The starting design is an antibody Fv directed at a DUF2249 domain-containing protein from unclassified Gammaproteobacteria. Its heavy CDR-H3 lies along a target strand, with CDR-H2 against a neighbouring loop and helix and the light chain adding mostly charged contacts. All structures and binding effects here are computed predictions, not measurements.

Target: MRAKEITLDACDLEPPEPYELATAALKNLQPGEYVRLLIPRQPRILYPWLAEHSFMATTRRINDELFEIFIWAGHDTDTGSEINHMLK

Starting design: VH: QVQLVQSGAEVKKPGSSVKVSCKASGGTFRNSAISWVRQAPGQGLEWMGGIVVIYGRTNYAQKFQGRVTITADESTSTAYMELSSLRSEDTAVYYCARGGDSEGSRFILSLNVLAIWGQGTTVTVSS VL: QSALTQPASVSASPGQSITISCTGTSSDIGDGYLPSWYQQHPGKAPKLLIFDASRRPSGVSHRFSGSKSGNTASLTISGLQAEDEADYYCSSRGRAKEQVFGTGTKVTVL

A model of the two together, with the target as the first chain:
Amino acid sequence: MRAKEITLDACDLEPPEPYELATAALKNLQPGEYVRLLIPRQPRILYPWLAEHSFMATTRRINDELFEIFIWAGHDTDTGSEINHMLK
Amino acid sequence: QVQLVQSGAEVKKPGSSVKVSCKASGGTFRNSAISWVRQAPGQGLEWMGGIVVIYGRTNYAQKFQGRVTITADESTSTAYMELSSLRSEDTAVYYCARGGDSEGSRFILSLNVLAIWGQGTTVTVSS
Amino acid sequence: QSALTQPASVSASPGQSITISCTGTSSDIGDGYLPSWYQQHPGKAPKLLIFDASRRPSGVSHRFSGSKSGNTASLTISGLQAEDEADYYCSSRGRAKEQVFGTGTKVTVL
Repeated sequence: MRAKEITLDACDLEPPEPYELATAALKNLQPGEYVRLLIPRQPRILYPWLAEHSFMATTRRINDELFEIFIWAGHDTDTGSEINHMLK
Repeated sequence: QVQLVQSGAEVKKPGSSVKVSCKASGGTFRNSAISWVRQAPGQGLEWMGGIVVIYGRTNYAQKFQGRVTITADESTSTAYMELSSLRSEDTAVYYCARGGDSEGSRFILSLNVLAIWGQGTTVTVSS
Repeated sequence: QSALTQPASVSASPGQSITISCTGTSSDIGDGYLPSWYQQHPGKAPKLLIFDASRRPSGVSHRFSGSKSGNTASLTISGLQAEDEADYYCSSRGRAKEQVFGTGTKVTVL
């Protein structure tokens, strides 16, 4: 089963707007869905929030001004496996 | 279905301003991003700027900085683009476009991935 | 921010395949940037054809495919048909949160 991506392009946003966008989307995340967040810098306050709410994340640094963060529910192991396979 | 309907054609004199409206229907306007793209006769597409509605945040192409103002009115689900100090080179079709794919589930706040377009508004600047 | 470079025109016969290039720099089409492609028929608004480098929106024919390598994005149209005669534009994120379009390519079906 292919997981469904919710792509959030936050590169045109300013802090804390990317955090607010990401956390709002994650509160409504459904089984089999994951968030792909595009962001111009690493979001310091998002990572603690993810851990606190049992989300898993993998970050790829594309360049100095572009990061790609994949976020899924920790209990959704099928989605996590698919993401890990995609990123290898 | 999300649709974007733009205001009608305008004829303007050099030095004046134009304000084009873009009314959205069939979707959640607050959780959208609206870009403005123009096309001069026989020319290519040129991104002018856009607005992320929920935050009221605007980004402008450097070429138009200082002459363009983009706003949104959530109560009427309408975005606006105002271009001032018009010149003949500003004669073009002006499009509004909403971020996202055709189903609106991806790139929903993008100023670049533009699945839904208005019909265009012709602005003619002549003396 | 300069426009992305595309060939001015491409032509081929029905049934053939064509590829349109879109060349920029590392700051707009380099690693991690995710270009889009638009089709525009005369007098009509652009239509999103490809996003995220290679994804097709629902309802877009599988004859259209996108790819990216280095600072160049490519759109391939296979099985060329008369209705594919149109202008094609790539786009990507540019510097300073600008969005940038390519110069455009006119496709002619012979």

Numbering runs sequentially along each chain rather than following an antibody scheme. Heavy Phe107 makes a backbone hydrogen bond with target Thr7, while heavy Val52, Tyr55 and Arg57 gather around target Leu13. Light Asp52, Arg55 and Arg93 form salt bridges with target Arg36, Glu5 and the Asp9/Asp12 pair, respectively.

## Light Lys97Tyr

Light Lys97, in CDR-L3, rests against target Asp12. The tyrosine variant is predicted to bind worse than the running best, here the starting design. It has no reliable pose to inspect, but a positive charge plausibly suits this acidic loop better than a bulky ring does.

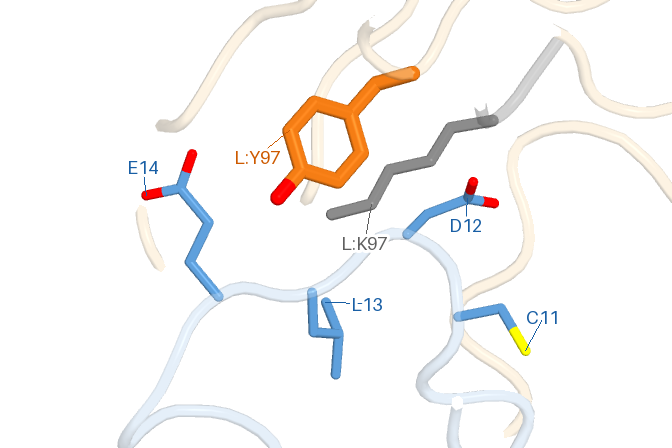
Light Lys97Tyr near target Cys11 to Glu14, with the old side chain gray, the new one orange and target residues blue. Here and below, any dashes link polar atoms that lie close in one sampled model; some don't hold up in repeat predictions, and the text doesn't count them.

## Light Lys97Met

The same lysine beside target Asp12 becomes methionine. This variant is also expected to bind less tightly, again without a dependable pose. Methionine is long and flexible like lysine, so lost charge is the simplest explanation for both results.

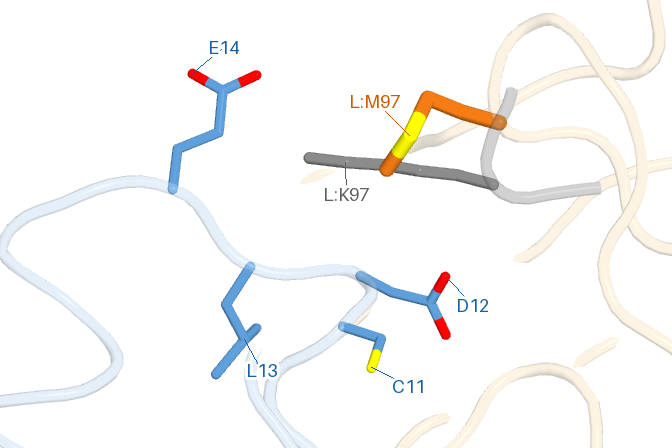
Light Lys97Met near target Cys11 to Glu14.

## Heavy Gly104Asn

Heavy Gly104, in CDR-H3, has no stable contact with the target. With asparagine, the modelled binder holds the target better, and it becomes the running best. Asn104 only grazes target Lys4 and Glu5, while heavy Leu109 gains contact with target Leu13. Replacing a flexible glycine may help settle the loop.

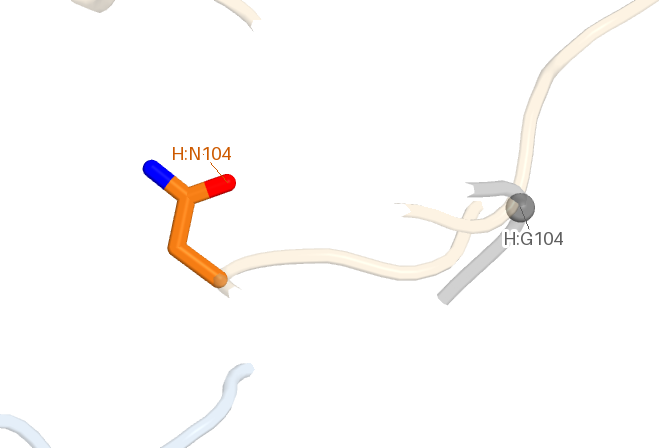
Heavy Gly104Asn, with the old binder overlaid on the new pose and no target residue close enough to draw.

## Heavy Ser102Ile and Leu109His

In CDR-H3, heavy Ser102 makes no lasting target contact, and heavy Leu109 lies against target Leu8 and Leu13. The pair greatly enhances predicted affinity and is carried forward.

Ile102 still makes no steady contact, while His109 sits against target Leu21 in the helix, as heavy Ile54 now does. Heavy Asn104 hydrogen-bonds to the backbone of target Ala3, and heavy Ser105 to target Glu5, though light Tyr33 leaves target Leu66. The loop seems better seated, but this variant cannot divide the credit.

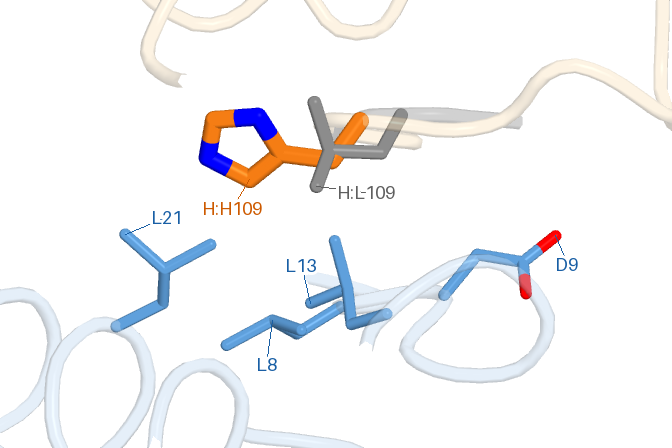
Heavy Leu109His among target Leu8, Asp9, Leu13 and Leu21.

## Heavy Arg106Lys and His109Gly

Heavy Arg106 pairs its backbone with those of target Glu5 and Thr7, and heavy His109 touches target Leu21. The double mutant falls far short of the running best in predicted binding. Lys106 keeps the backbone bonds, but Gly109 merely brushes target Asp9, and heavy Ile54 and Tyr55 also lose Leu21. The lost hydrophobic packing is a likely cause.

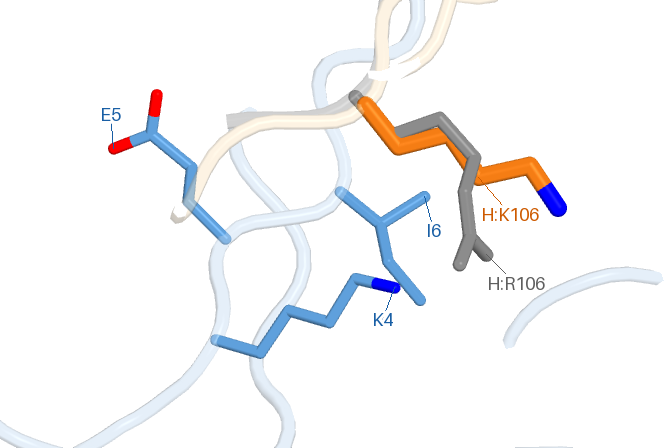
Heavy Arg106Lys beside target Lys4, Glu5 and Ile6.

## Heavy His109Gly and light Lys97Arg

Here heavy His109, against target Leu21, changes together with light Lys97, which now forms a salt bridge with target Glu14. Modelled binding appears greatly diminished. Arg97 keeps that bridge and touches target Asp12, whereas all three heavy contacts with Leu21 disappear again. Suspicion falls on the glycine common to both variants.

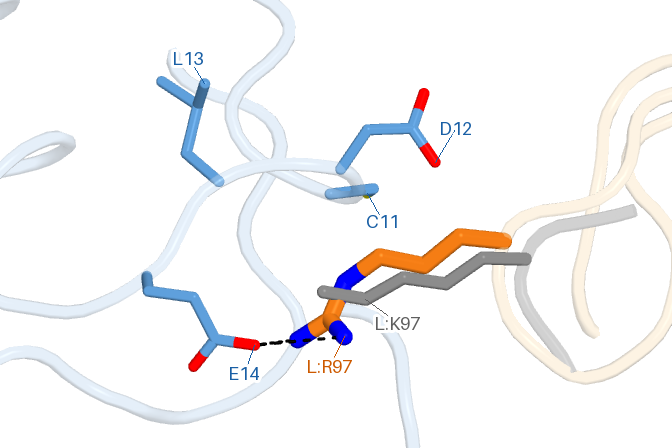
Light Lys97Arg near target Cys11 to Glu14.

## Heavy Arg106Lys

Heavy Arg106, backbone-bonded to target Glu5 and Thr7, now changes alone. This variant is predicted to be about as good a binder as the running best, which stays unchanged. Lysine preserves both the charge and the bonds, which points to His109Gly as the source of the earlier loss.

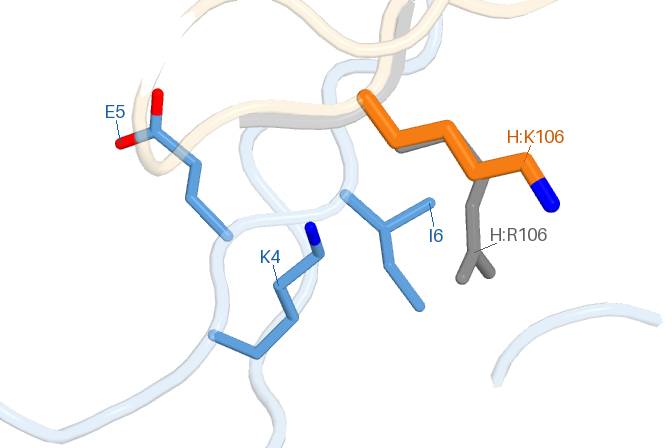
Heavy Arg106Lys beside target Lys4, Glu5 and Ile6.

## Heavy Ile102Ser

Heavy Ile102, which has no steady target contact, reverts to serine. The variant is expected to bind far less tightly. Serine makes no contact either, yet heavy Asn104 loses its bonds to target Ala3 and Glu5, and heavy Ser105 its bond to Glu5. Isoleucine therefore matters in its own right, probably by supporting the loop shape that presents those residues.

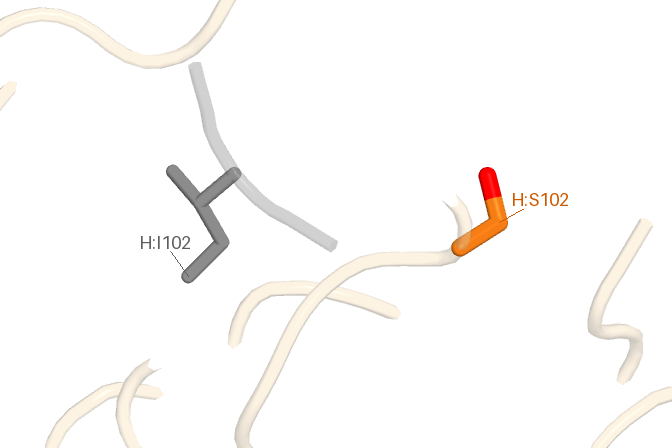
Heavy Ile102Ser, with the old binder overlaid on the new pose and no target residue close enough to draw.

## Heavy Ser105Val

Heavy Ser105 hydrogen-bonds to target Glu5 and Thr7. With valine, the modelled binder holds the target less well. Val105 still touches Glu5 but has no hydroxyl to offer, which likely explains the decline. Heavy Asn104 and Ser110 also lose their bonds to target Ala3 and Asp9.

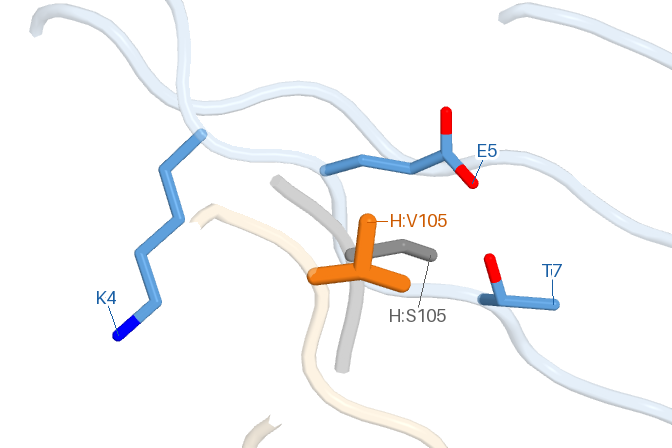
Heavy Ser105Val beside target Lys4, Glu5 and Thr7.

## Heavy Tyr55Phe and Ser105Val

Heavy Tyr55, in CDR-H2, lies on target Glu17 and Leu21 and hydrogen-bonds to target Glu20, while heavy Ser105 bonds to target Glu5 and Thr7. Removing both hydroxyls sharply diminishes predicted affinity. Phe55 keeps the packing and adds target Leu13, but both residues lose their hydrogen bonds. The drop exceeds that of Ser105Val alone, suggesting that the Glu20 bond contributes too.

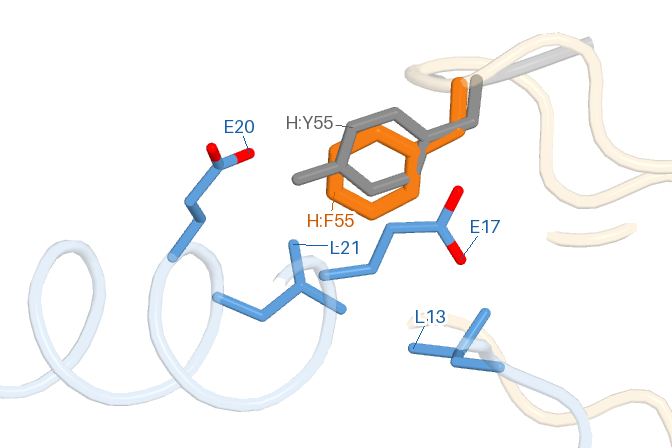
Heavy Tyr55Phe among target Leu13, Glu17, Glu20 and Leu21.

## Heavy Leu111Ala and light Leu34Lys

Heavy Leu111 rests on target Asp12, and light Leu34, in CDR-L1, on target Ile62. In the prediction, this variant badly underperforms the running best. Ala111 hardly reaches Asp12, and Lys34 brings a positive charge close to target Arg36 and Arg60. Lost packing, repulsion or both could be responsible.

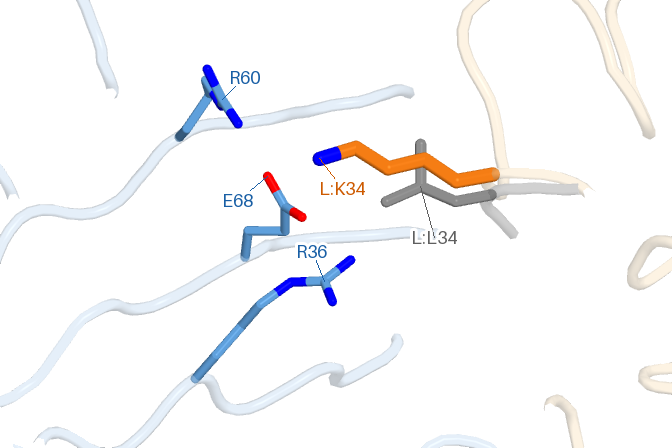
Light Leu34Lys near target Arg36, Arg60 and Glu68, with the old binder overlaid on the new pose.

## Light Asp31Asn

Light Asp31, in CDR-L1, touches target Asn63 and makes a backbone hydrogen bond with it. With asparagine, computed binding appears enhanced, and this variant becomes the running best. The contacts are unchanged and do not explain the gain. Removing a negative charge near target Asp64 and Glu65 may ease repulsion.

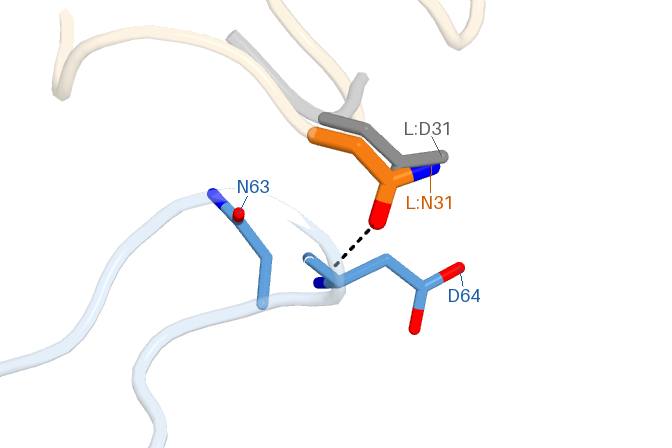
Light Asp31Asn beside target Asn63 and Asp64.

## Heavy Ser105Val on the Asn31 background

Heavy Ser105 still bonds to target Glu5 and Thr7 in the new running best. The valine variant is again predicted to be a worse binder. Both hydrogen bonds go, as does the one from heavy Asn104 to target Ala3, reinforcing the case for a hydroxyl here.

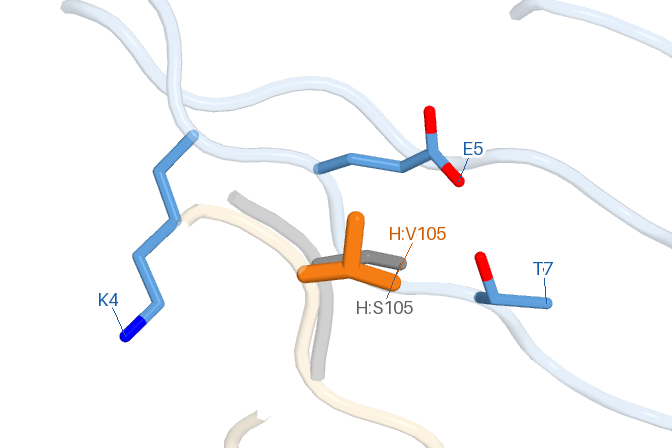
Heavy Ser105Val beside target Lys4, Glu5 and Thr7.

## Light Leu34Trp

Light Leu34, against target Ile62, becomes tryptophan. The variant is expected to bind less tightly. Trp34 reaches target Leu38 and Glu68 as well as Ile62, but heavy Ile54, Ser105 and Ile108 lose contacts with target Leu21, Thr7 and Ile6, respectively. The large ring may gain local contact at the cost of shifting the heavy chain.

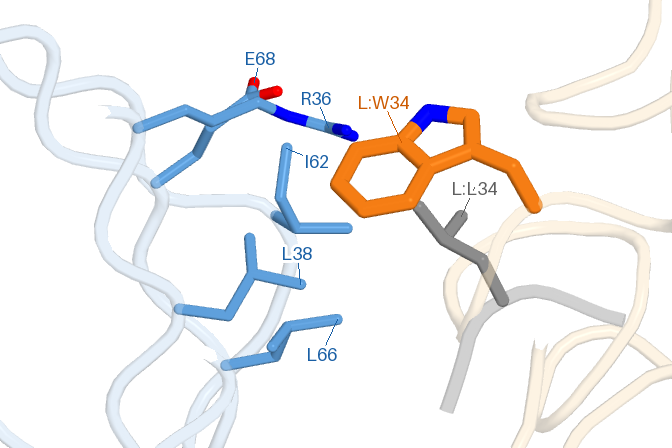
Light Leu34Trp among target Arg36, Leu38, Ile62, Leu66 and Glu68.

## Heavy Phe107Val and light Arg93Ser

Heavy Phe107 lies on target Thr7, while light Arg93, in CDR-L3, bonds to the backbone of target Cys11 and forms a salt bridge with target Asp12. The modelled variant holds the target about as well as the running best and is not adopted. Val107 still touches Thr7, and Ser93 has no steady contact. Light Lys97 picks up target Asp12 and Leu13, perhaps compensating.

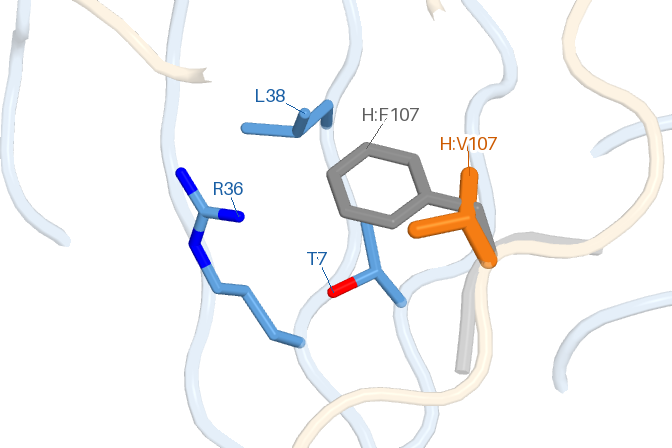
Heavy Phe107Val near target Thr7, Arg36 and Leu38.

## Light Gly30Val

Light Gly30, in CDR-L1, only skims target Asn63. Valine leaves predicted affinity about the same and is not kept. Val30 gains a backbone hydrogen bond with Asn63 while light Asn31 loses its packing there, which looks like an even trade.

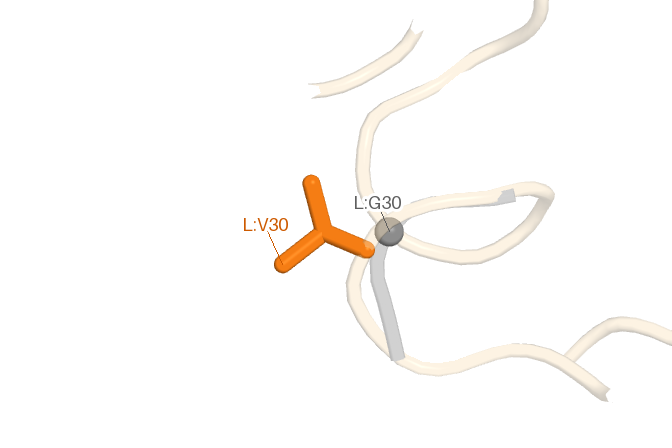
Light Gly30Val, with no target residue close enough to draw.

## The final design

The best design overall carries heavy Ser102Ile, Gly104Asn and Leu109His with light Asp31Asn. It is predicted to bind far better than the start, with a confidently modelled interface.

Final design: VH: QVQLVQSGAEVKKPGSSVKVSCKASGGTFRNSAISWVRQAPGQGLEWMGGIVVIYGRTNYAQKFQGRVTITADESTSTAYMELSSLRSEDTAVYYCARGGDIENSRFIHSLNVLAIWGQGTTVTVSS VL: QSALTQPASVSASPGQSITISCTGTSSDIGNGYLPSWYQQHPGKAPKLLIFDASRRPSGVSHRFSGSKSGNTASLTISGLQAEDEADYYCSSRGRAKEQVFGTGTKVTVL

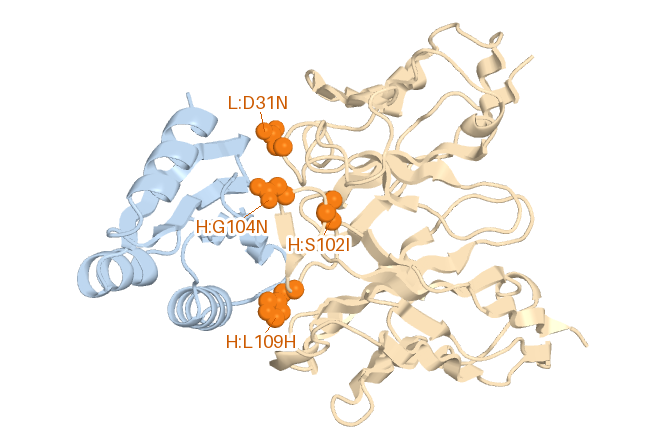
The final complex, with the target pale blue, the binder pale orange and side chains that differ from the start as orange spheres.

## What this target wants

The predictions favor a CDR-H3 laid along the target strand, with heavy Arg106 and Ile108 pairing through their backbones with target Glu5, Thr7 and Asp9. That arrangement does best with isoleucine at heavy 102, despite its lack of direct contact, asparagine at 104 and a small hydroxyl side chain at 105. Lysine can replace arginine at 106.

On the helix, they favor covering target Leu21 with heavy Ile54, Tyr55 and a substantial side chain such as His109, probably with the tyrosine hydroxyl kept for target Glu20. The light chain does best with a positive residue at 97 near the acidic loop, neutral asparagine at 31 and a medium-sized hydrophobic residue at 34. Heavy Phe107 and light Arg93 tolerate joint replacement, and light 30 accepts valine.

The changes to avoid are serine at heavy 102, valine at heavy 105, glycine at heavy 109, tyrosine or methionine at light 97 and tryptophan at light 34. Lysine at light 34, near the target's arginines, is also suspect, though it appears only together with heavy Leu111Ala.